Mutating a minibinder against a Bacillales Aha1-like protein

A tryptophan with acidic side chains for neighbours marks this site on the target, an Activator of Hsp90 ATPase homologue 1/2-like C-terminal domain-containing protein from Bacillales. The binder is a helical chain of 66 residues. All structures and binding outcomes here come from computation, and none is measured.

Target: MLAVVQQVGNETIVKFERKLKHSVEKVWSYLTDNDKLPQWFPELRVEDLRQGGKITFDLGDGTYEDIEILDYKEFAVLEYTWGEDRVRFELYPDPEGCRLVLIERITNVTDHTPKDIAGWDVCLDVIEALLGGKTIEARKDVWKVKYEQYVQLFSDL

Starting binder: MRRRRRRYTEREREQRRELRERAVARAKRHHHHHFSDKQVIKLIMMYFFGFSMGFSYDEILALMFQ

Computed backbone of the complex, before any changes:
Amino acid sequence: MLAVVQQVGNETIVKFERKLKHSVEKVWSYLTDNDKLPQWFPELRVEDLRQGGKITFDLGDGTYEDIEILDYKEFAVLEYTWGEDRVRFELYPDPEGCRLVLIERITNVTDHTPKDIAGWDVCLDVIEALLGGKTIEARKDVWKVKYEQYVQLFSDL
Amino acid sequence: MRRRRRRYTEREREQRRELRERAVARAKRHHHHHFSDKQVIKLIMMYFFGFSMGFSYDEILALMFQ
């Protein structure tokens, strides 16, 4: 349910896993298709979908932040920068659909880290809802519950 | 409010500019050491996504400075 947190060397690895009742191809389209990606993360847009390619974050003032795609394998792997950190999606075929793995590799854990992780957790909930033809309306409320759980999880490390 | 809305009102643009400035200032003060632009941009992106989740400007400020 919650992500698993593991300290590896000087990094903190946060791993989410979700079993989704939808094909790898459909799940992949929510990570990469500009008609679908903004439905769960409105600020993001894929500009160049390849290793060394680009995603942009809309800063809302007429400017954009460039996000580099670090690893790419169609229908399987999408990894990109997230500030000083990186996030990685991996998709695996499953008898009932698709197993989605999301990994954030974190250089410096701070008071902001549980907020960031709760945000990604909500993103995965929204993706799952969208795949099923639904949405999550009260995303802020879902985030608040997850945030409290992650604050505790990170304090117990 | 969802996916396709990339246009912001002038009020929303002003709030985002101010929030960016506060995020930069907080990141610099809190650490007391040299910090990277990548650390600051992660904070900005993370908190800006908060608007998409339904947080108000004041709620985001409270989270940033708690």
């Amino acid at each position: 349910m919650l992500a698993v947190v593991q300290q590896v060397g000087n990094e903190t690895i946060v791993k989410f896993e979700r079993k989704l009742k939808h094909s790898v191809e459909k799940v992949w389209s929510y990570l990469t298709d500009n008609d679908k990606l903004p439905q769960w993360f409105p600020e993001l847009r894929v500009e160049d979908l390849r290793q060394g390619g680009k995603i942009t974050f809309d800063l809302g003032d007429g400017t954009y932040e460039d996000i580099e795609i670090l690893d790419y394998k169609e229908f399987a792997v999408l990894e990109y920068t997230w500030g000083e950190d990186r996030v990685r999606f991996e998709l695996y075929p499953d008898p009932e659909g698709c197993r989605l793995v999301l990994i954030e590799r974190i250089t410096n854990v701070t008071d902001h880290t549980p907020k960031d992780i709760a945000g990604w957790d909500v993103c995965l909930d929204v993706i799952e809802a969208l795949l099923g033809g639904k949405t999550i309306e009260a995303r802020k409320d879902v985030w608040k519950v997850k945030y409290e759980q992650y604050v505790q999880l990170f304090s117990d490390l | 409010m969802r996916r396709r809305r990339r246009r912001y009102t002038e009020r929303e643009r002003e709030q985002r500019r101010e929030l960016r400035e506060r995020a930069v200032a907080r990141a610099k003060r809190h650490h007391h050491h040299h910090f990277s632009d990548k650390q600051v941009i992660k904070l900005i992106m993370m908190y800006f996504f908060g608007f998409s989740m339904g947080f108000s400007y004041d709620e985001i400020l409270a989270l940033m400075f708690q």

Every mutation is in the binder, and each design is made from and compared with the baseline, the best design so far. At the outset, the binder's second helix makes most of the contacts.

Design 1. Does Arg2→Trp/Arg6→Asp/Lys38→Tyr weaken the interaction with the target? Result: Yes, the predicted interaction is far weaker. The arginines, in the N-terminal loop, only graze the target, and their replacements make no lasting contact. In the second helix, Tyr38 still lies against target Gly83 and Glu84 but lacks Lys38's backbone hydrogen bond to Glu84. Losing positive charge near an acidic surface may hurt, though no single mutation can be blamed.

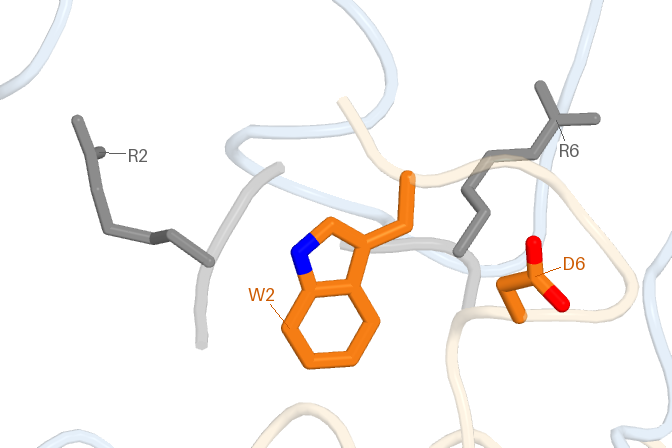
Arg2→Trp/Arg6→Asp, with old side chains gray and new ones orange; target residues, blue in the close-ups, are too distant to be drawn here. Only one of the repeated predictions is pictured each time, with dashes for its possible hydrogen bonds; only those that persist from model to model count as bonds in the text.

Design 2. Is Glu59→Leu a favourable change for binding? Result: No, it is predicted to be unfavourable. Glu59, in the third helix, forms a salt bridge with target Lys140, whereas leucine only brushes target Lys144. A hydrocarbon side chain cannot pair with a charge, which probably explains the loss.

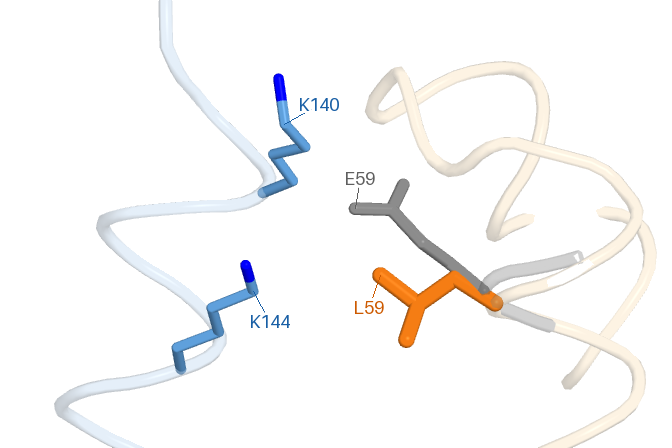
Glu59→Leu with target Lys140 and Lys144.

Design 3. What does Lys42→His do to affinity for the target? Result: It lowers predicted affinity sharply. From the second helix, Lys42 runs along target Trp82 and forms salt bridges with Asp85, Glu104 and Asp116. Histidine touches Trp82 and Gly83 but keeps none of those bridges. Shorter and mostly uncharged, it seems a poor partner for this acidic cluster.

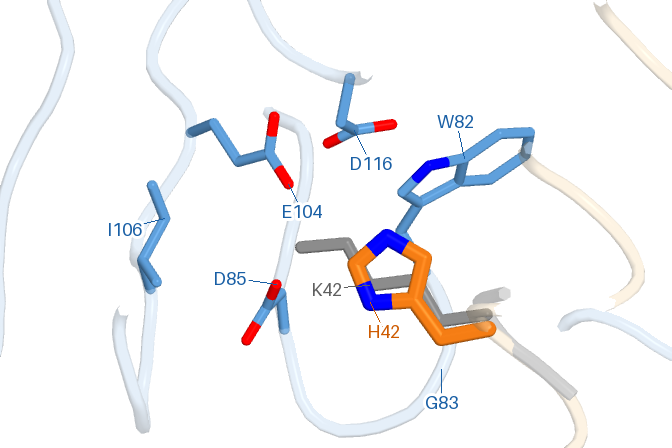
Lys42→His with target Trp82, Asp85, Glu104 and Asp116.

Design 4. Is Gly54→Glu a help, a hindrance or neither for binding? Result: A large hindrance, as modelled. Gly54, in the loop after the second helix, makes only glancing contact with target Lys140. Glutamate skims Lys140 and Ala138 without forming a salt bridge. The contacts do not explain so large a drop; the turn may need glycine's backbone freedom.

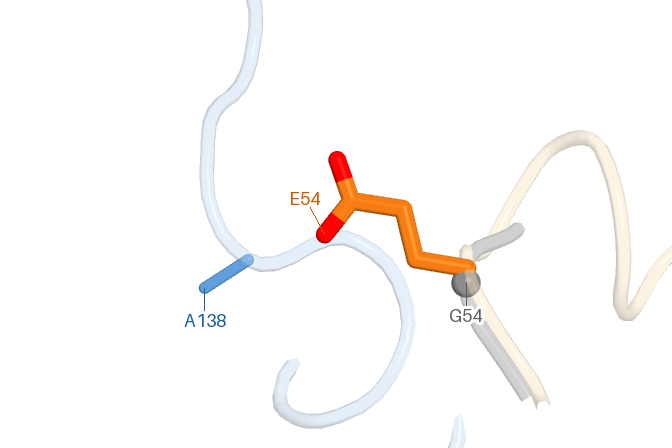
Gly54→Glu with target Ala138.

Design 5. Does Arg6→His/Tyr47→Asn/Leu63→Phe weaken the interaction? Result: Yes, the computed interaction weakens greatly. Tyr47, in the second helix, rests against target His112 and Lys115 and hydrogen-bonds to both, while asparagine holds neither. His6 gains contact with target Pro42, and Phe63, in the third helix, keeps leucine's contacts with Lys115 and Trp143. The lost tyrosine is the likeliest cause, but this design does not isolate it.

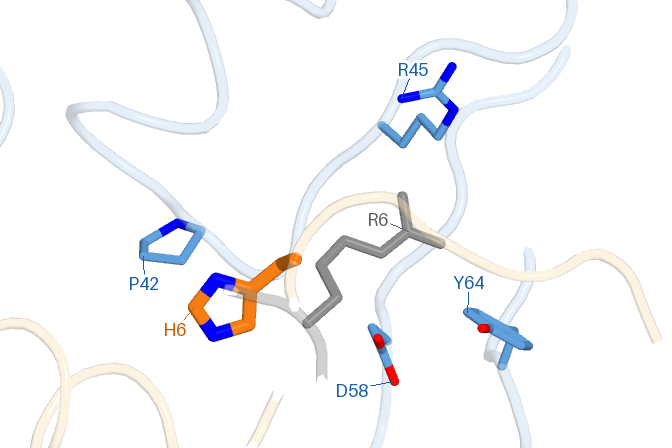
Arg6→His with target Pro42, Arg45, Asp58 and Tyr64.

Design 6. Does Tyr47→Lys favour binding? Result: No, the prediction is strongly unfavourable. With this mutation alone, the position loses its hold on target His112 and Lys115. Lysine offers no flat ring for them to lie against, and it would bring positive charge near Lys115. This supports the idea that losing the tyrosine also hurts design 5.

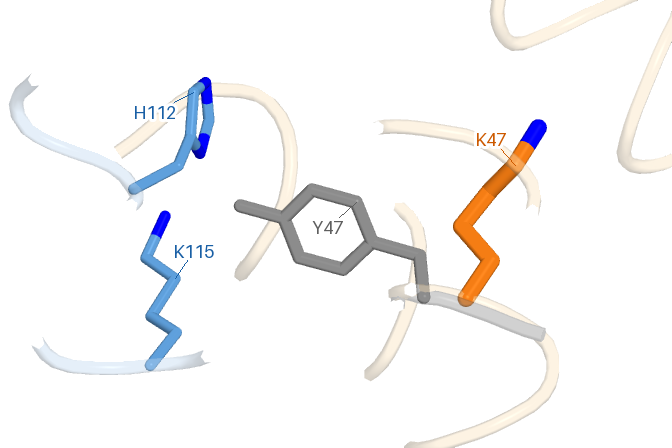
Tyr47→Lys with target His112 and Lys115.

Design 7. How does Arg13→Lys/Ile44→Phe/Tyr47→Pro affect affinity? Result: Predicted affinity falls steeply. Position 13 in the first helix and position 44 in the second stay at the margin of the interface, near target Gly60 and Leu59 respectively. Proline gives up Tyr47's contacts, and the binder shifts on the target. Proline also lacks the backbone NH a helix relies on, so it may do further harm, although the mutations cannot be separated.

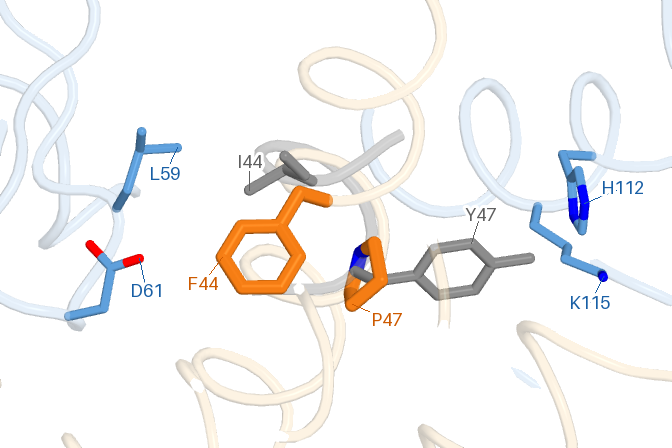
Tyr47→Pro/Ile44→Phe with target Leu59, Asp61, His112 and Lys115.

Design 8. What is the verdict on Arg3→Glu: help, hindrance or neither? Result: Neither, really; predicted binding is about the same. Neither residue makes a persistent target contact from this spot in the N-terminal loop, so reversing the charge appears to matter little. The starting binder remains the baseline.

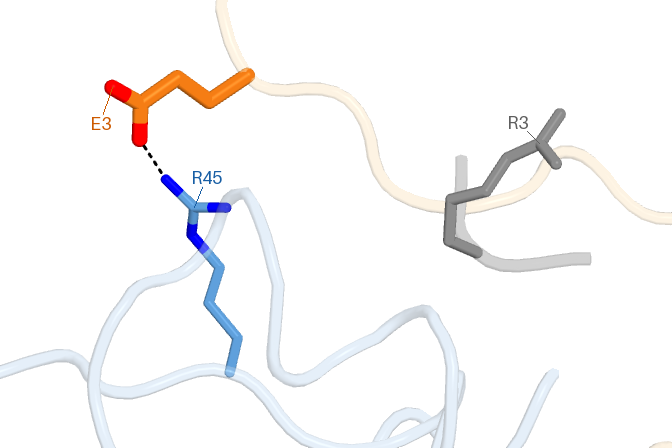
Arg3→Glu with target Arg45.

Design 9. Does Arg17→Ile/Leu43→Ile/Tyr47→Lys weaken the interaction? Result: Yes, it is predicted to be far weaker, and the binder cannot be placed reliably. In the baseline, Arg17 in the first helix grazes target Asp61, while Leu43 and Tyr47 both meet His112. The new contacts are unknown, but Tyr47→Lys is damaging by itself in design 6 and could account for much of the loss.

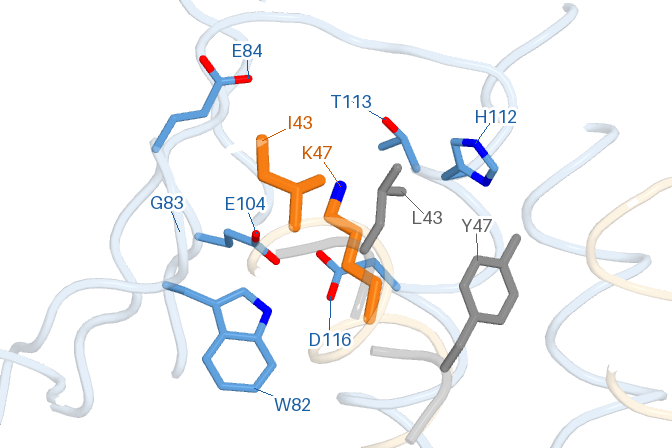
Tyr47→Lys/Leu43→Ile laid onto the baseline pose, with target residues including Trp82, His112 and Asp116.

Design 10. Is Met53→Leu favourable for binding? Result: Yes, it is predicted to be favourable. At the end of the second helix, Met53 sits against target Val122, Arg139 and Trp143. Leucine lets go of Arg139 but keeps the other two, along with the backbone hydrogen bond to Lys140. Its compact, less flexible side chain may fit this hydrophobic patch better. This design becomes the baseline.

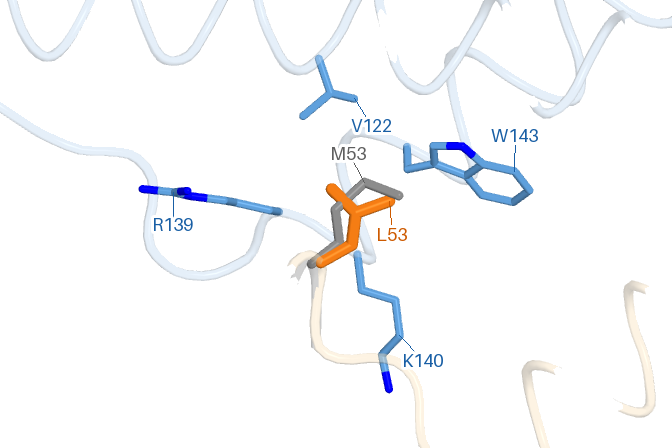
Met53→Leu with target Val122, Arg139, Lys140 and Trp143.

Design 11. What does Arg26→Ser/Lys42→Pro/Leu63→Ala do to affinity? Result: It lowers computed affinity a great deal. In the first helix, serine loses Arg26's salt bridge to target Asp111 and its contact with His112. Pro42 abandons the acidic cluster and meets only Gly83. Ala63 keeps the backbone hydrogen bond to Lys115 but no longer reaches Trp143. All three may contribute, and design 3 makes the missing lysine a strong suspect.

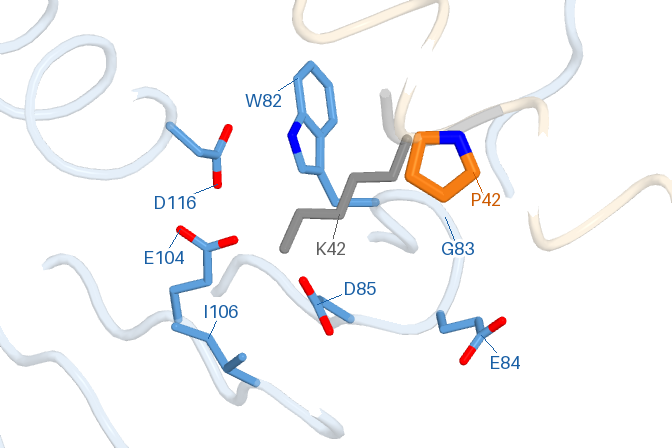
Lys42→Pro with target Trp82, Gly83, Asp85, Glu104 and Asp116.

Design 12. Does Arg20→Lys/Ile41→Leu/Ser52→Val help binding, hinder it or do neither? Result: It is a major hindrance in the prediction. The binder shifts, and position 20, in the first helix, trades target Asp61 and Thr63 for a salt bridge with Glu43. In the second helix, Leu41 keeps isoleucine's contact with Glu65. Val52 still meets Pro42 but has no hydroxyl to replace serine's hydrogen bond to Glu43. That loss is a plausible cause, though untested alone.

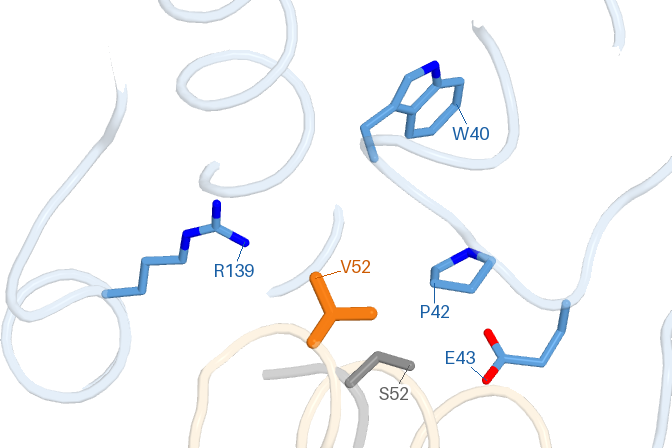
Ser52→Val with target Trp40, Pro42, Glu43 and Arg139.

Design 13. Does Arg3→Glu/Arg20→Lys/Gln39→Glu weaken the interaction? Result: No, the predicted interaction tightens. In the current baseline, Arg3 touches target Asp35 and lies near the like-charged Arg45; glutamate leaves both. Lys20 keeps the salt bridge to Asp61 without the hydrogen bond to Thr63. Glu39, in the second helix, stays against Glu84 and adds a backbone hydrogen bond to it, despite their matching charges. The gain cannot be assigned to one mutation, and all three enter the baseline.

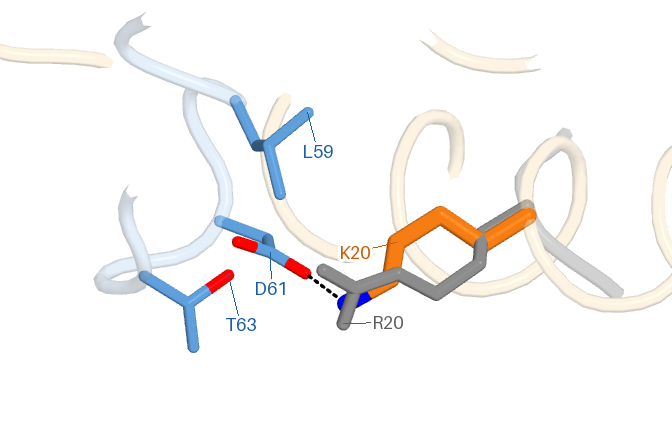
Arg20→Lys with target Leu59, Asp61 and Thr63.

Design 14. Is Arg5→Tyr a favourable change? Result: It is neutral for predicted binding. Neither side chain settles on the target from the N-terminal loop, so the aromatic ring apparently has nothing to add. The baseline keeps Arg5.

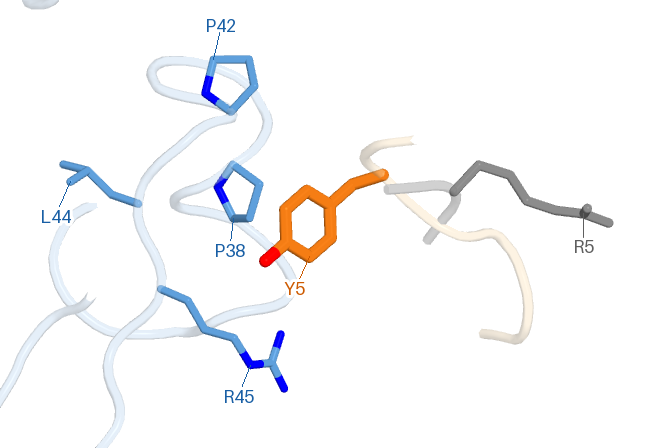
Arg5→Tyr with target Pro38, Pro42, Leu44 and Arg45.

Design 15. What does Phe48→Thr do to affinity? Result: It raises predicted affinity. In the second helix, threonine meets target Phe57 and Leu59 just as phenylalanine does. Elsewhere, binder Lys20 gains contact with Leu59, Met45 reaches Glu65, and Glu39 hydrogen-bonds to Asn108. The smaller side chain may let the binder settle more closely. This design becomes the baseline.

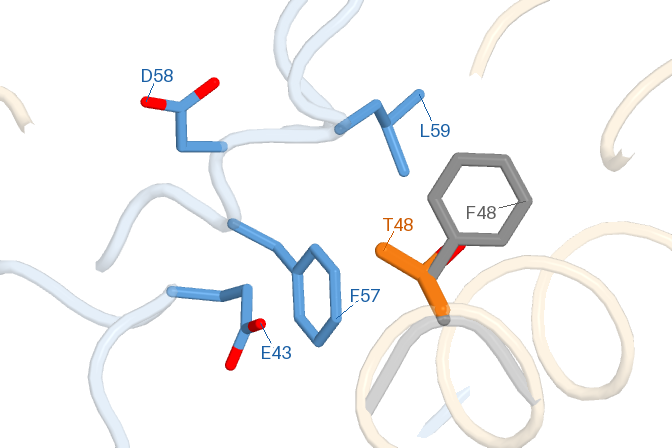
Phe48→Thr with target Glu43, Phe57, Asp58 and Leu59.

Design 16. Is Lys20→Arg/Lys38→Arg/Leu53→Tyr a help, a hindrance or neither? Result: A hindrance to modelled binding. Arg20 keeps the salt bridge to target Asp61 but loses the contacts Lys20 now makes with Leu59 and Thr63. Arg38 adds contact with Gly83. Tyr53 retains leucine's partners, reaches Arg139 and hydrogen-bonds to the backbone of Gly119 and Cys123. Its bulk may crowd the patch, but the contacts do not single out a cause.

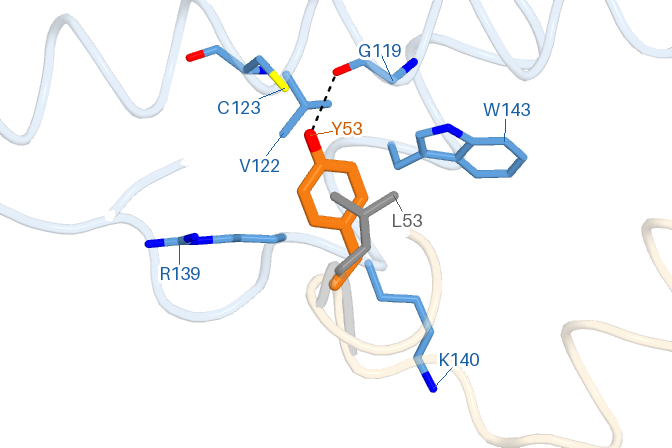
Leu53→Tyr with target Gly119, Val122, Cys123, Arg139 and Trp143.

The best binder overall is design 15, which carries Arg3→Glu/Arg20→Lys/Gln39→Glu/Phe48→Thr/Met53→Leu. It is predicted to bind far better than the starting binder, with a confidently modelled interface.

Final binder: MRERRRRYTEREREQRRELKERAVARAKRHHHHHFSDKEVIKLIMMYTFGFSLGFSYDEILALMFQ

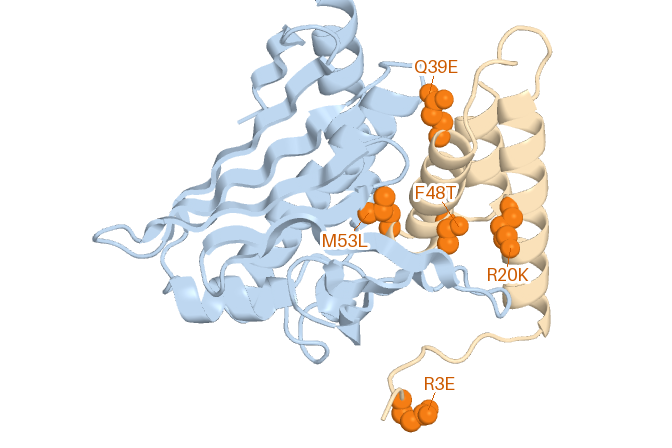
The final complex, with the target pale blue, the binder pale orange and the side chains that differ from the start as orange spheres.

Against this target, the predictions favour a binder whose second helix carries the interface. Position 42 wants a long, positive side chain, here lysine, for target Asp85, Glu104 and Asp116. Position 47 wants tyrosine's combination of ring and hydrogen bonding at His112 and Lys115. Outside that helix, glutamate at 59 pairs with target Lys140, and glycine at 54 fares much better than glutamate.

For packing, the predictions prefer modest side chains: leucine over methionine at 53, against target Val122 and Trp143, and threonine over phenylalanine at 48, against Phe57 and Leu59. Binder Met45, Met46, Phe49 and Phe55 also line the interface but are never mutated. Support for Lys20, Glu39, Ser52 and Leu63 comes only from combined mutations and is less certain.

The changes to avoid are those that remove the charge at 42 or 59, replace Tyr47 or put glutamate at 54, and probably any proline within the second helix. Single mutations at positions 3 and 5 of the N-terminal loop leave predicted binding essentially unchanged.